# Side-chain replacements in a minibinder against Stage II sporulation protein AA

The target was Stage II sporulation protein AA (anti-sigma F factor antagonist) from Geodermatophilaceae.

Target sequence: MDETTAPRAQGGTGQEHGTGGTTEVTTALEGDVATLTVTGELTEEARRPLVRTMTDLLLAEPGLRRVRLDTRAVSYVNSAGMAVLVQLQKLGQPRGVELVLVAPPAAVARPLQLSGLWLRFPVEE

Starting binder sequence: NPPPPPEIDLDFLRDFIRDFFRFNAPTITLEEIVAELRDLYMEYMPEEDRRAVERIIREVAEEFAQ

All structures and outcomes here were computed rather than measured, with effects on binding judged from the predicted interfaces.

## 1. p.Leu13Ala/p.Phe16Ile

The variant p.Leu13Ala/p.Phe16Ile, with both replacements in the binder's first helix, underperformed the starting design in silico. Leu13 had rested against the target's Ser115, which alanine hardly reached. Ile16 kept the phenylalanine's contacts with target Ser79, Met82 and Ala83 but exchanged Leu117 for Ser115. The binder's Tyr41 also lost its hydrogen bond to the Ser115 backbone. Two smaller side chains probably filled this largely nonpolar surface less well, and the starting design remained the incumbent.

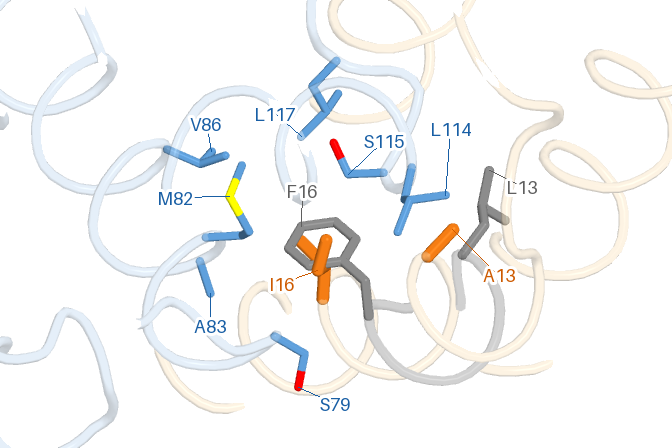
p.Leu13Ala/p.Phe16Ile near target Met82, Ala83, Ser115 and Leu117, with old side chains in gray, new ones in orange and target residues in blue. Each close-up shows one of several predicted models, with close polar atoms joined by dashes; the text follows the consensus of the predictions, so the two can differ.

## 2. p.Asp9Glu/p.Phe20Ala/p.Tyr41Trp

With p.Asp9Glu/p.Phe20Ala/p.Tyr41Trp, the modelled interface deteriorated sharply, and the binder could not be placed reliably. Asp9, in the opening loop, had made a backbone-to-backbone hydrogen bond with target Leu114, while Phe20 had only grazed target Val86. Tyr41, in the second helix, had lain against target Gly116 and Leu117. Tryptophan may have been too bulky there, although its effect could not be separated from the others.

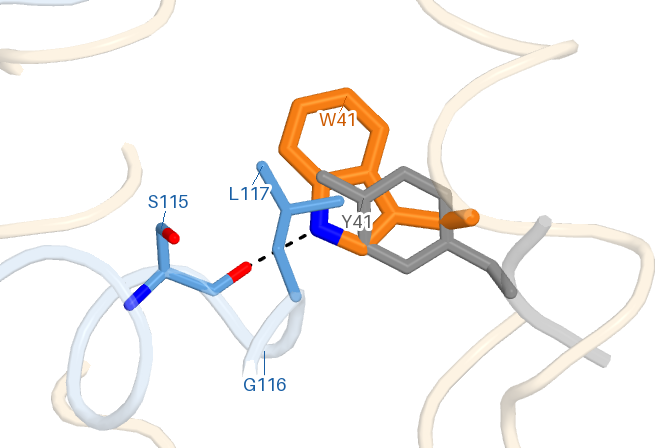
p.Tyr41Trp beside target Ser115, Gly116 and Leu117.

## 3. p.Leu13Phe/p.Phe16Tyr/p.Asp39Asn

The combination p.Leu13Phe/p.Phe16Tyr/p.Asp39Asn fell far below the incumbent in silico and gave no dependable binding mode. Asp39 had been marginal, just brushing target Lys90 and Arg120, so the first helix seemed the likelier source of trouble. Phe13 added bulk where leucine had met target Ser115, and Tyr16 added a hydroxyl to a ring that had sat among target Met82, Ala83 and Leu117. Burying a hydroxyl without a partner is generally costly.

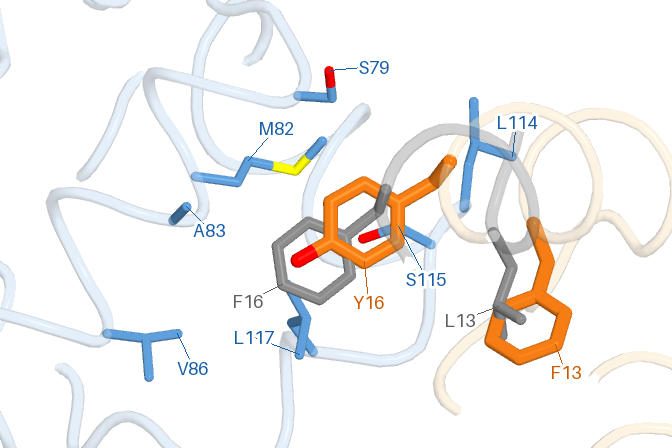
p.Leu13Phe/p.Phe16Tyr with target Met82, Ala83, Leu114, Ser115 and Leu117.

## 4. p.Glu7Gly/p.Phe16Arg

For p.Glu7Gly/p.Phe16Arg, the modelled interface was much poorer, with the binder's position left uncertain. Glu7, in the opening loop, had only skimmed target Gln113 and Leu114. Arg16 introduced a charge where phenylalanine had covered hydrophobic side chains, a plausible mismatch, though glycine could also have loosened the loop.

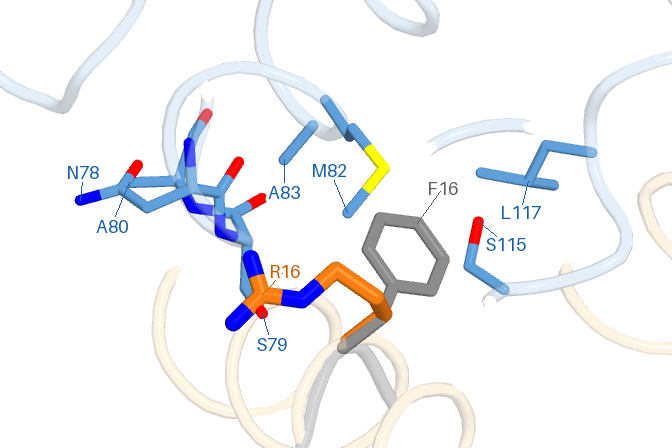
p.Phe16Arg, laid onto the earlier design's pose, near target Ser79, Met82, Ala83 and Leu117.

## 5. p.Phe12Val/p.Phe23Met

The variant p.Phe12Val/p.Phe23Met outperformed the incumbent in silico by a wide margin. Both replacements removed rings from the first helix. Val12 retained target Leu114 and Ser115 while giving up Met82 and Pro111. Met23 kept the phenylalanine's contacts with target Glu44, Arg47, Ala80 and Ala83, and its backbone gained a hydrogen bond to Arg47. The binder's Arg22 also formed a salt bridge with target Glu44.

A compact valine and a flexible methionine may have let the helix settle more comfortably, but neither could be credited alone. Both were carried forward in the new incumbent.

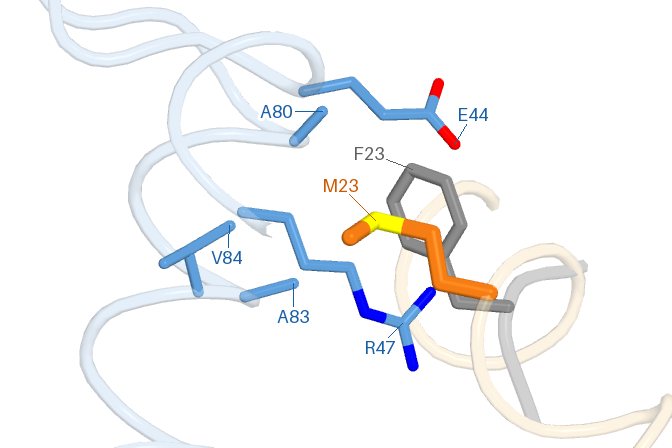
p.Phe23Met among target Glu44, Arg47, Ala80, Ala83 and Val84.

## 6. p.Asp9Trp/p.Tyr41Asn

Under p.Asp9Trp/p.Tyr41Asn, the modelled interface deteriorated severely and no trustworthy arrangement emerged. Asp9's hydrogen bond to target Leu114 had used its backbone, so it did not strictly require aspartate, but a large indole could have disturbed the loop. Short, polar Asn41 was probably a poor substitute for the ring that had covered target Gly116 and Leu117.

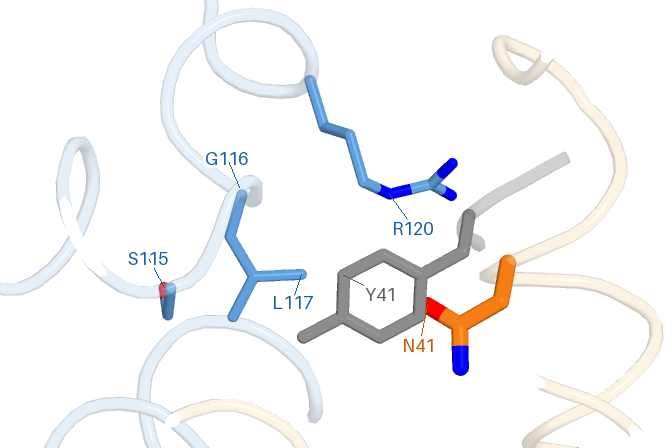
p.Tyr41Asn with target Ser115, Gly116, Leu117 and Arg120.

## 7. p.Phe20Lys/p.Arg22Pro

The pair p.Phe20Lys/p.Arg22Pro underperformed badly in silico, leaving the complex ill defined. In the incumbent, Phe20 leaned on target Val86 and Arg22 paired with target Glu44. Lysine put a charge where the ring had met a nonpolar neighbour, while proline removed both the salt-bridging group and a backbone amide hydrogen within the first helix. Either could have accounted for the loss.

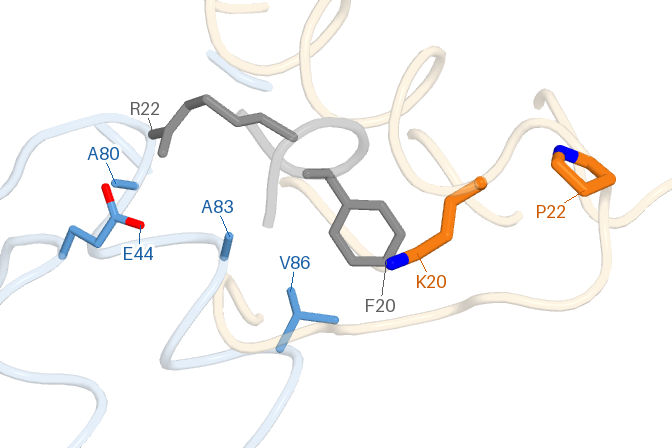
p.Phe20Lys/p.Arg22Pro, laid onto the earlier design's pose, with target Glu44, Ala80, Ala83 and Val86.

## 8. p.Glu7His/p.Leu40Glu/p.Tyr41Ala

The modelled interface of p.Glu7His/p.Leu40Glu/p.Tyr41Ala was far weaker than the incumbent's, and the binder had no well-supported position. Glu7 had made only glancing contact with target Leu114. In the second helix, however, Leu40 had covered target Val86, and Tyr41 had covered Gly116 and Leu117. A carboxylate and a methyl group in their place probably stripped away much of this helix's hydrophobic footing.

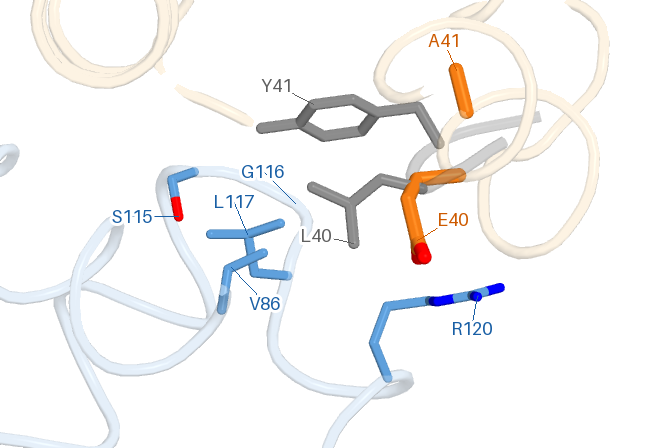
p.Leu40Glu/p.Tyr41Ala, laid onto the earlier design's pose, near target Val86, Gly116, Leu117 and Arg120.

## 9. p.Ile8Arg/p.Glu43Trp

The loop replacements p.Ile8Arg/p.Glu43Trp brought a large decline in the modelled interface. Arg8 still lay against target Gly116, and Trp43, like the glutamate, scarcely reached target Arg120. Elsewhere, the binder's Asp39 gained a salt bridge with Arg120, and its Met23 lost contact with target Glu44. These modest shifts did not explain so large a drop.

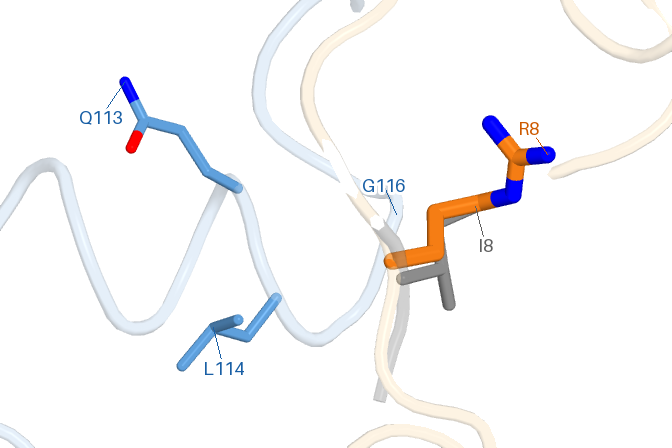
p.Ile8Arg beside target Gln113, Leu114 and Gly116.

## 10. p.Asp19Ala/p.Phe20Tyr/p.Leu40Ile

With p.Asp19Ala/p.Phe20Tyr/p.Leu40Ile, the modelled interface improved. In the first helix, Ala19 still touched target Ser79 but gave up the aspartate's hydrogen bonds to Ser79 and the Ala80 backbone. Tyr20 reached target Ala83 as well as Val86. In the second helix, Ile40 kept Val86 and added Arg120. The binder's Met23 gained target Gln87 while losing Glu44 and its hydrogen bond to Arg47, and the Arg22 salt bridge disappeared.

Broader packing around the target's Ala83 and Val86 apparently outweighed the lost polar bonds, although no single replacement was isolated. All three passed into the new incumbent.

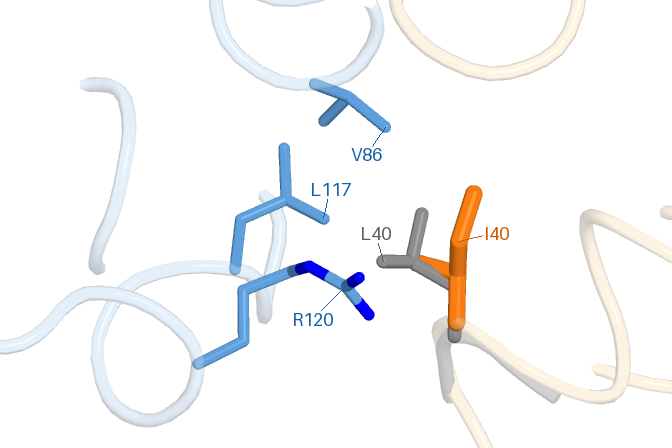
p.Leu40Ile with target Val86, Leu117 and Arg120.

## 11. p.Leu13Tyr/p.Phe16Tyr

The variant p.Leu13Tyr/p.Phe16Tyr heavily underperformed the incumbent in silico, and its placement was unreliable. Leu13 had still abutted target Ser115, and Phe16 had been surrounded by target Met82, Ala83, Val86 and Leu117, none offering a side-chain partner for a hydroxyl. As in variant 3, Tyr16 came with an aromatic residue at 13, so crowding and hydroxyl burial could not be told apart.

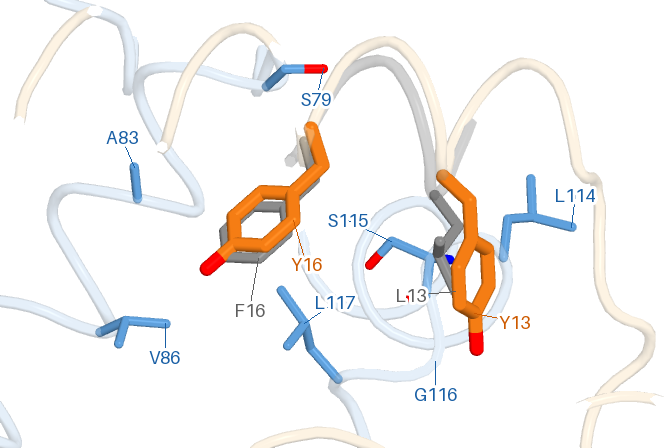
p.Leu13Tyr/p.Phe16Tyr near target Ala83, Val86, Ser115 and Leu117.

## 12. p.Tyr41Leu/p.Glu62Ala

Introducing p.Tyr41Leu/p.Glu62Ala left the modelled interface about level with the incumbent's. Leu41 retained target Leu117 but lost Gly116 and the hydrogen bond to the Ser115 backbone, and the binder's Ile8 also came away from Gly116. Position 62, in the third helix, had no consistent target contact before or after. Hydrophobic contact with Leu117 thus seemed to matter more than the tyrosine's hydrogen bond. The incumbent was retained.

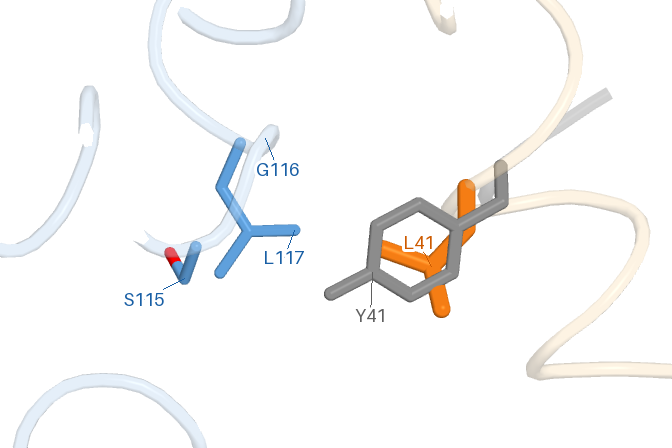
p.Tyr41Leu beside target Ser115, Gly116 and Leu117.

## 13. p.Pro26Asp/p.Tyr41Leu

In silico, p.Pro26Asp/p.Tyr41Leu roughly matched the incumbent and did not displace it. Neither proline nor aspartate at loop position 26 engaged the target steadily. Leu41 again held target Leu117 without the hydrogen bond, and the binder's Ile8 again left target Gly116. The same result with a different accompanying replacement strengthened the inference that leucine was sufficient at 41.

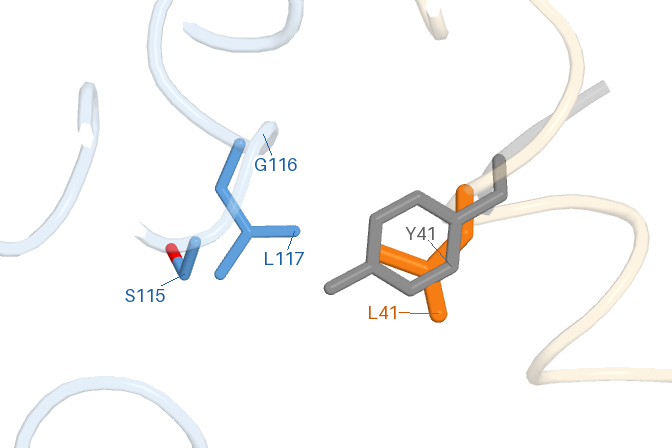
p.Tyr41Leu in this variant, with target Ser115, Gly116 and Leu117.

## 14. p.Met23Val/p.Ile40Glu/p.Tyr41Lys

The modelled interface deteriorated drastically with p.Met23Val/p.Ile40Glu/p.Tyr41Lys, which yielded no credible docking. Met23 had stretched across target Arg47, Ala83, Val84 and Gln87, a span probably beyond valine. Glu40 and Lys41 put charges where the incumbent had covered target Val86 and Leu117. Glutamate might have paired with target Arg120, but neither variant carrying Glu40 suggested any compensation.

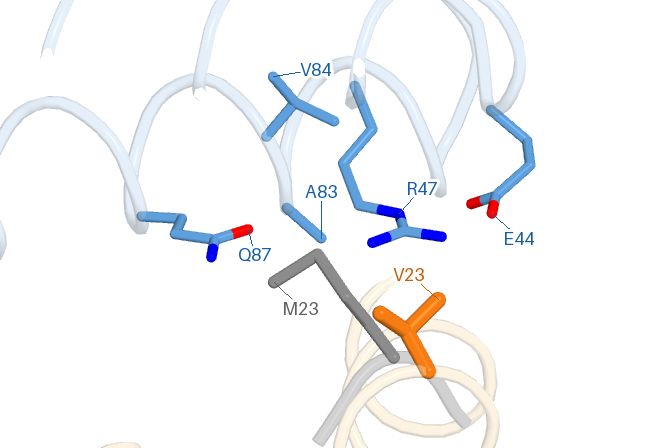
p.Met23Val, laid onto the earlier design's pose, near target Arg47, Ala83, Val84 and Gln87.

## 15. p.Leu13Gln/p.Met23Tyr

The variant p.Leu13Gln/p.Met23Tyr underperformed the incumbent in silico. Gln13 stayed against target Ser115 and added a hydrogen bond to its backbone, but Tyr23 kept only Arg47 of the methionine's partners. The binder's Tyr20 also lost target Val86, and its Glu36 lost target Lys90. The rigid ring may have fitted less well than methionine, with the new hydrogen bond unable to offset the lost packing.

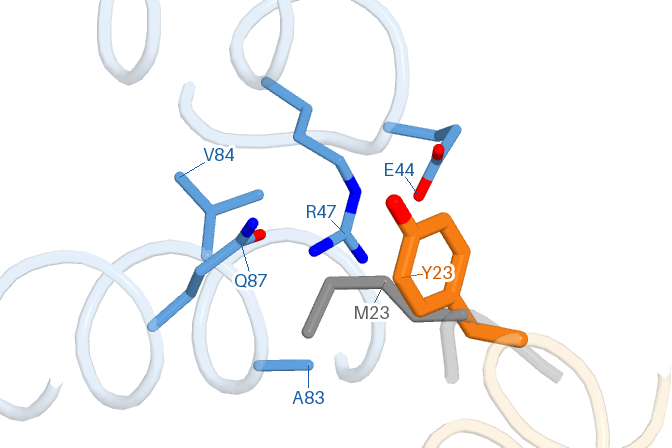
p.Met23Tyr with target Arg47, Ala83, Val84 and Gln87.

## 16. p.Asp15Thr/p.Met23Ala

For p.Asp15Thr/p.Met23Ala, the modelled interface deteriorated greatly. Position 15, in the first helix, only brushed target Ser79 as either residue. Ala23 lost target Ala83, Val84 and Gln87 and hardly reached Arg47. The contacts therefore pointed to the shortened side chain at 23 as the likelier cause.

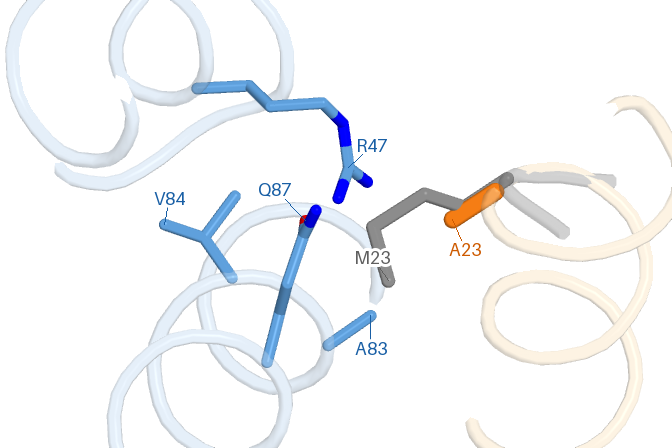
p.Met23Ala near target Arg47, Ala83, Val84 and Gln87.

## 17. p.Ile8Gln/p.Tyr44Leu

The variant p.Ile8Gln/p.Tyr44Leu performed about as well as the incumbent in silico and was not adopted. Gln8 preserved the contact with target Gly116. In the loop after the binder's second helix, Leu44 lay against target Leu119 and Arg120 just as tyrosine had, suggesting that an aromatic ring was not essential there.

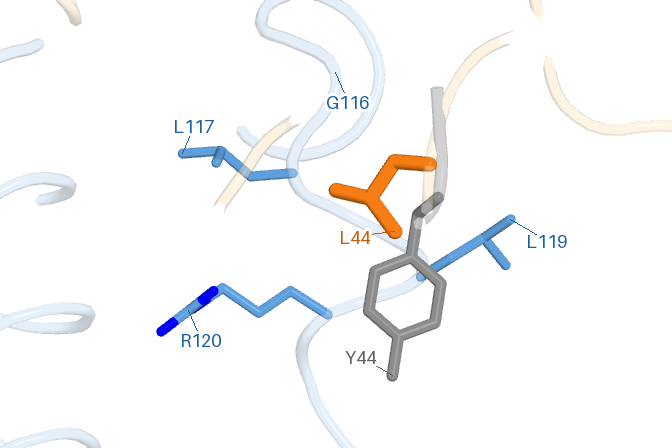
p.Tyr44Leu beside target Gly116, Leu117, Leu119 and Arg120.

## What the predictions favored

The best design was variant 10, carrying p.Phe12Val/p.Asp19Ala/p.Phe20Tyr/p.Phe23Met/p.Leu40Ile. It far outperformed the starting binder in silico, and its interface was predicted with confidence.

Final binder sequence: NPPPPPEIDLDVLRDFIRAYFRMNAPTITLEEIVAELRDIYMEYMPEEDRRAVERIIREVAEEFAQ

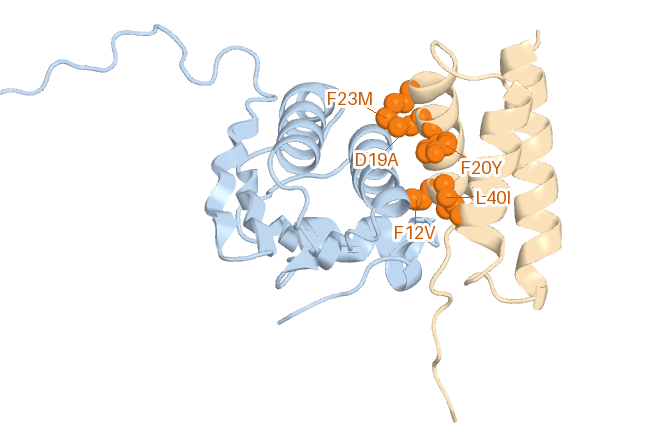
The whole final complex, with the target in pale blue, the binder in pale orange and side chains that differ from the start as orange spheres.

The predictions favored fitted, mostly hydrophobic side chains, though every variant combined replacements and individual preferences remained inferences. On the binder's first helix, these were Phe16 against target Met82, Ala83, Val86 and Leu117, and long, flexible Met23 across Arg47, Ala83, Val84 and Gln87. Compact Val12 and medium-sized Leu13 suited target Ser115, with small Ala19 at Ser79 and aromatic Tyr20 over Ala83 and Val86.

On the second helix and following loop, the models favored an aliphatic residue at 40 against target Val86 and Arg120, and accepted tyrosine or leucine both at 41, against Leu117, and at 44, against Leu119 and Arg120. The binder's Asp9 kept its backbone bond to target Leu114, and its Glu36 rested against Lys90.

The changes to avoid, as judged in combination, were charges at binder positions 16, 20, 40 and 41, aromatic residues at 13 together with Tyr16, short side chains at 23 or 41, and proline within the first helix. Extra hydrogen bonds and salt bridges did not reliably help, and the predictions generally favored preserving nonpolar packing.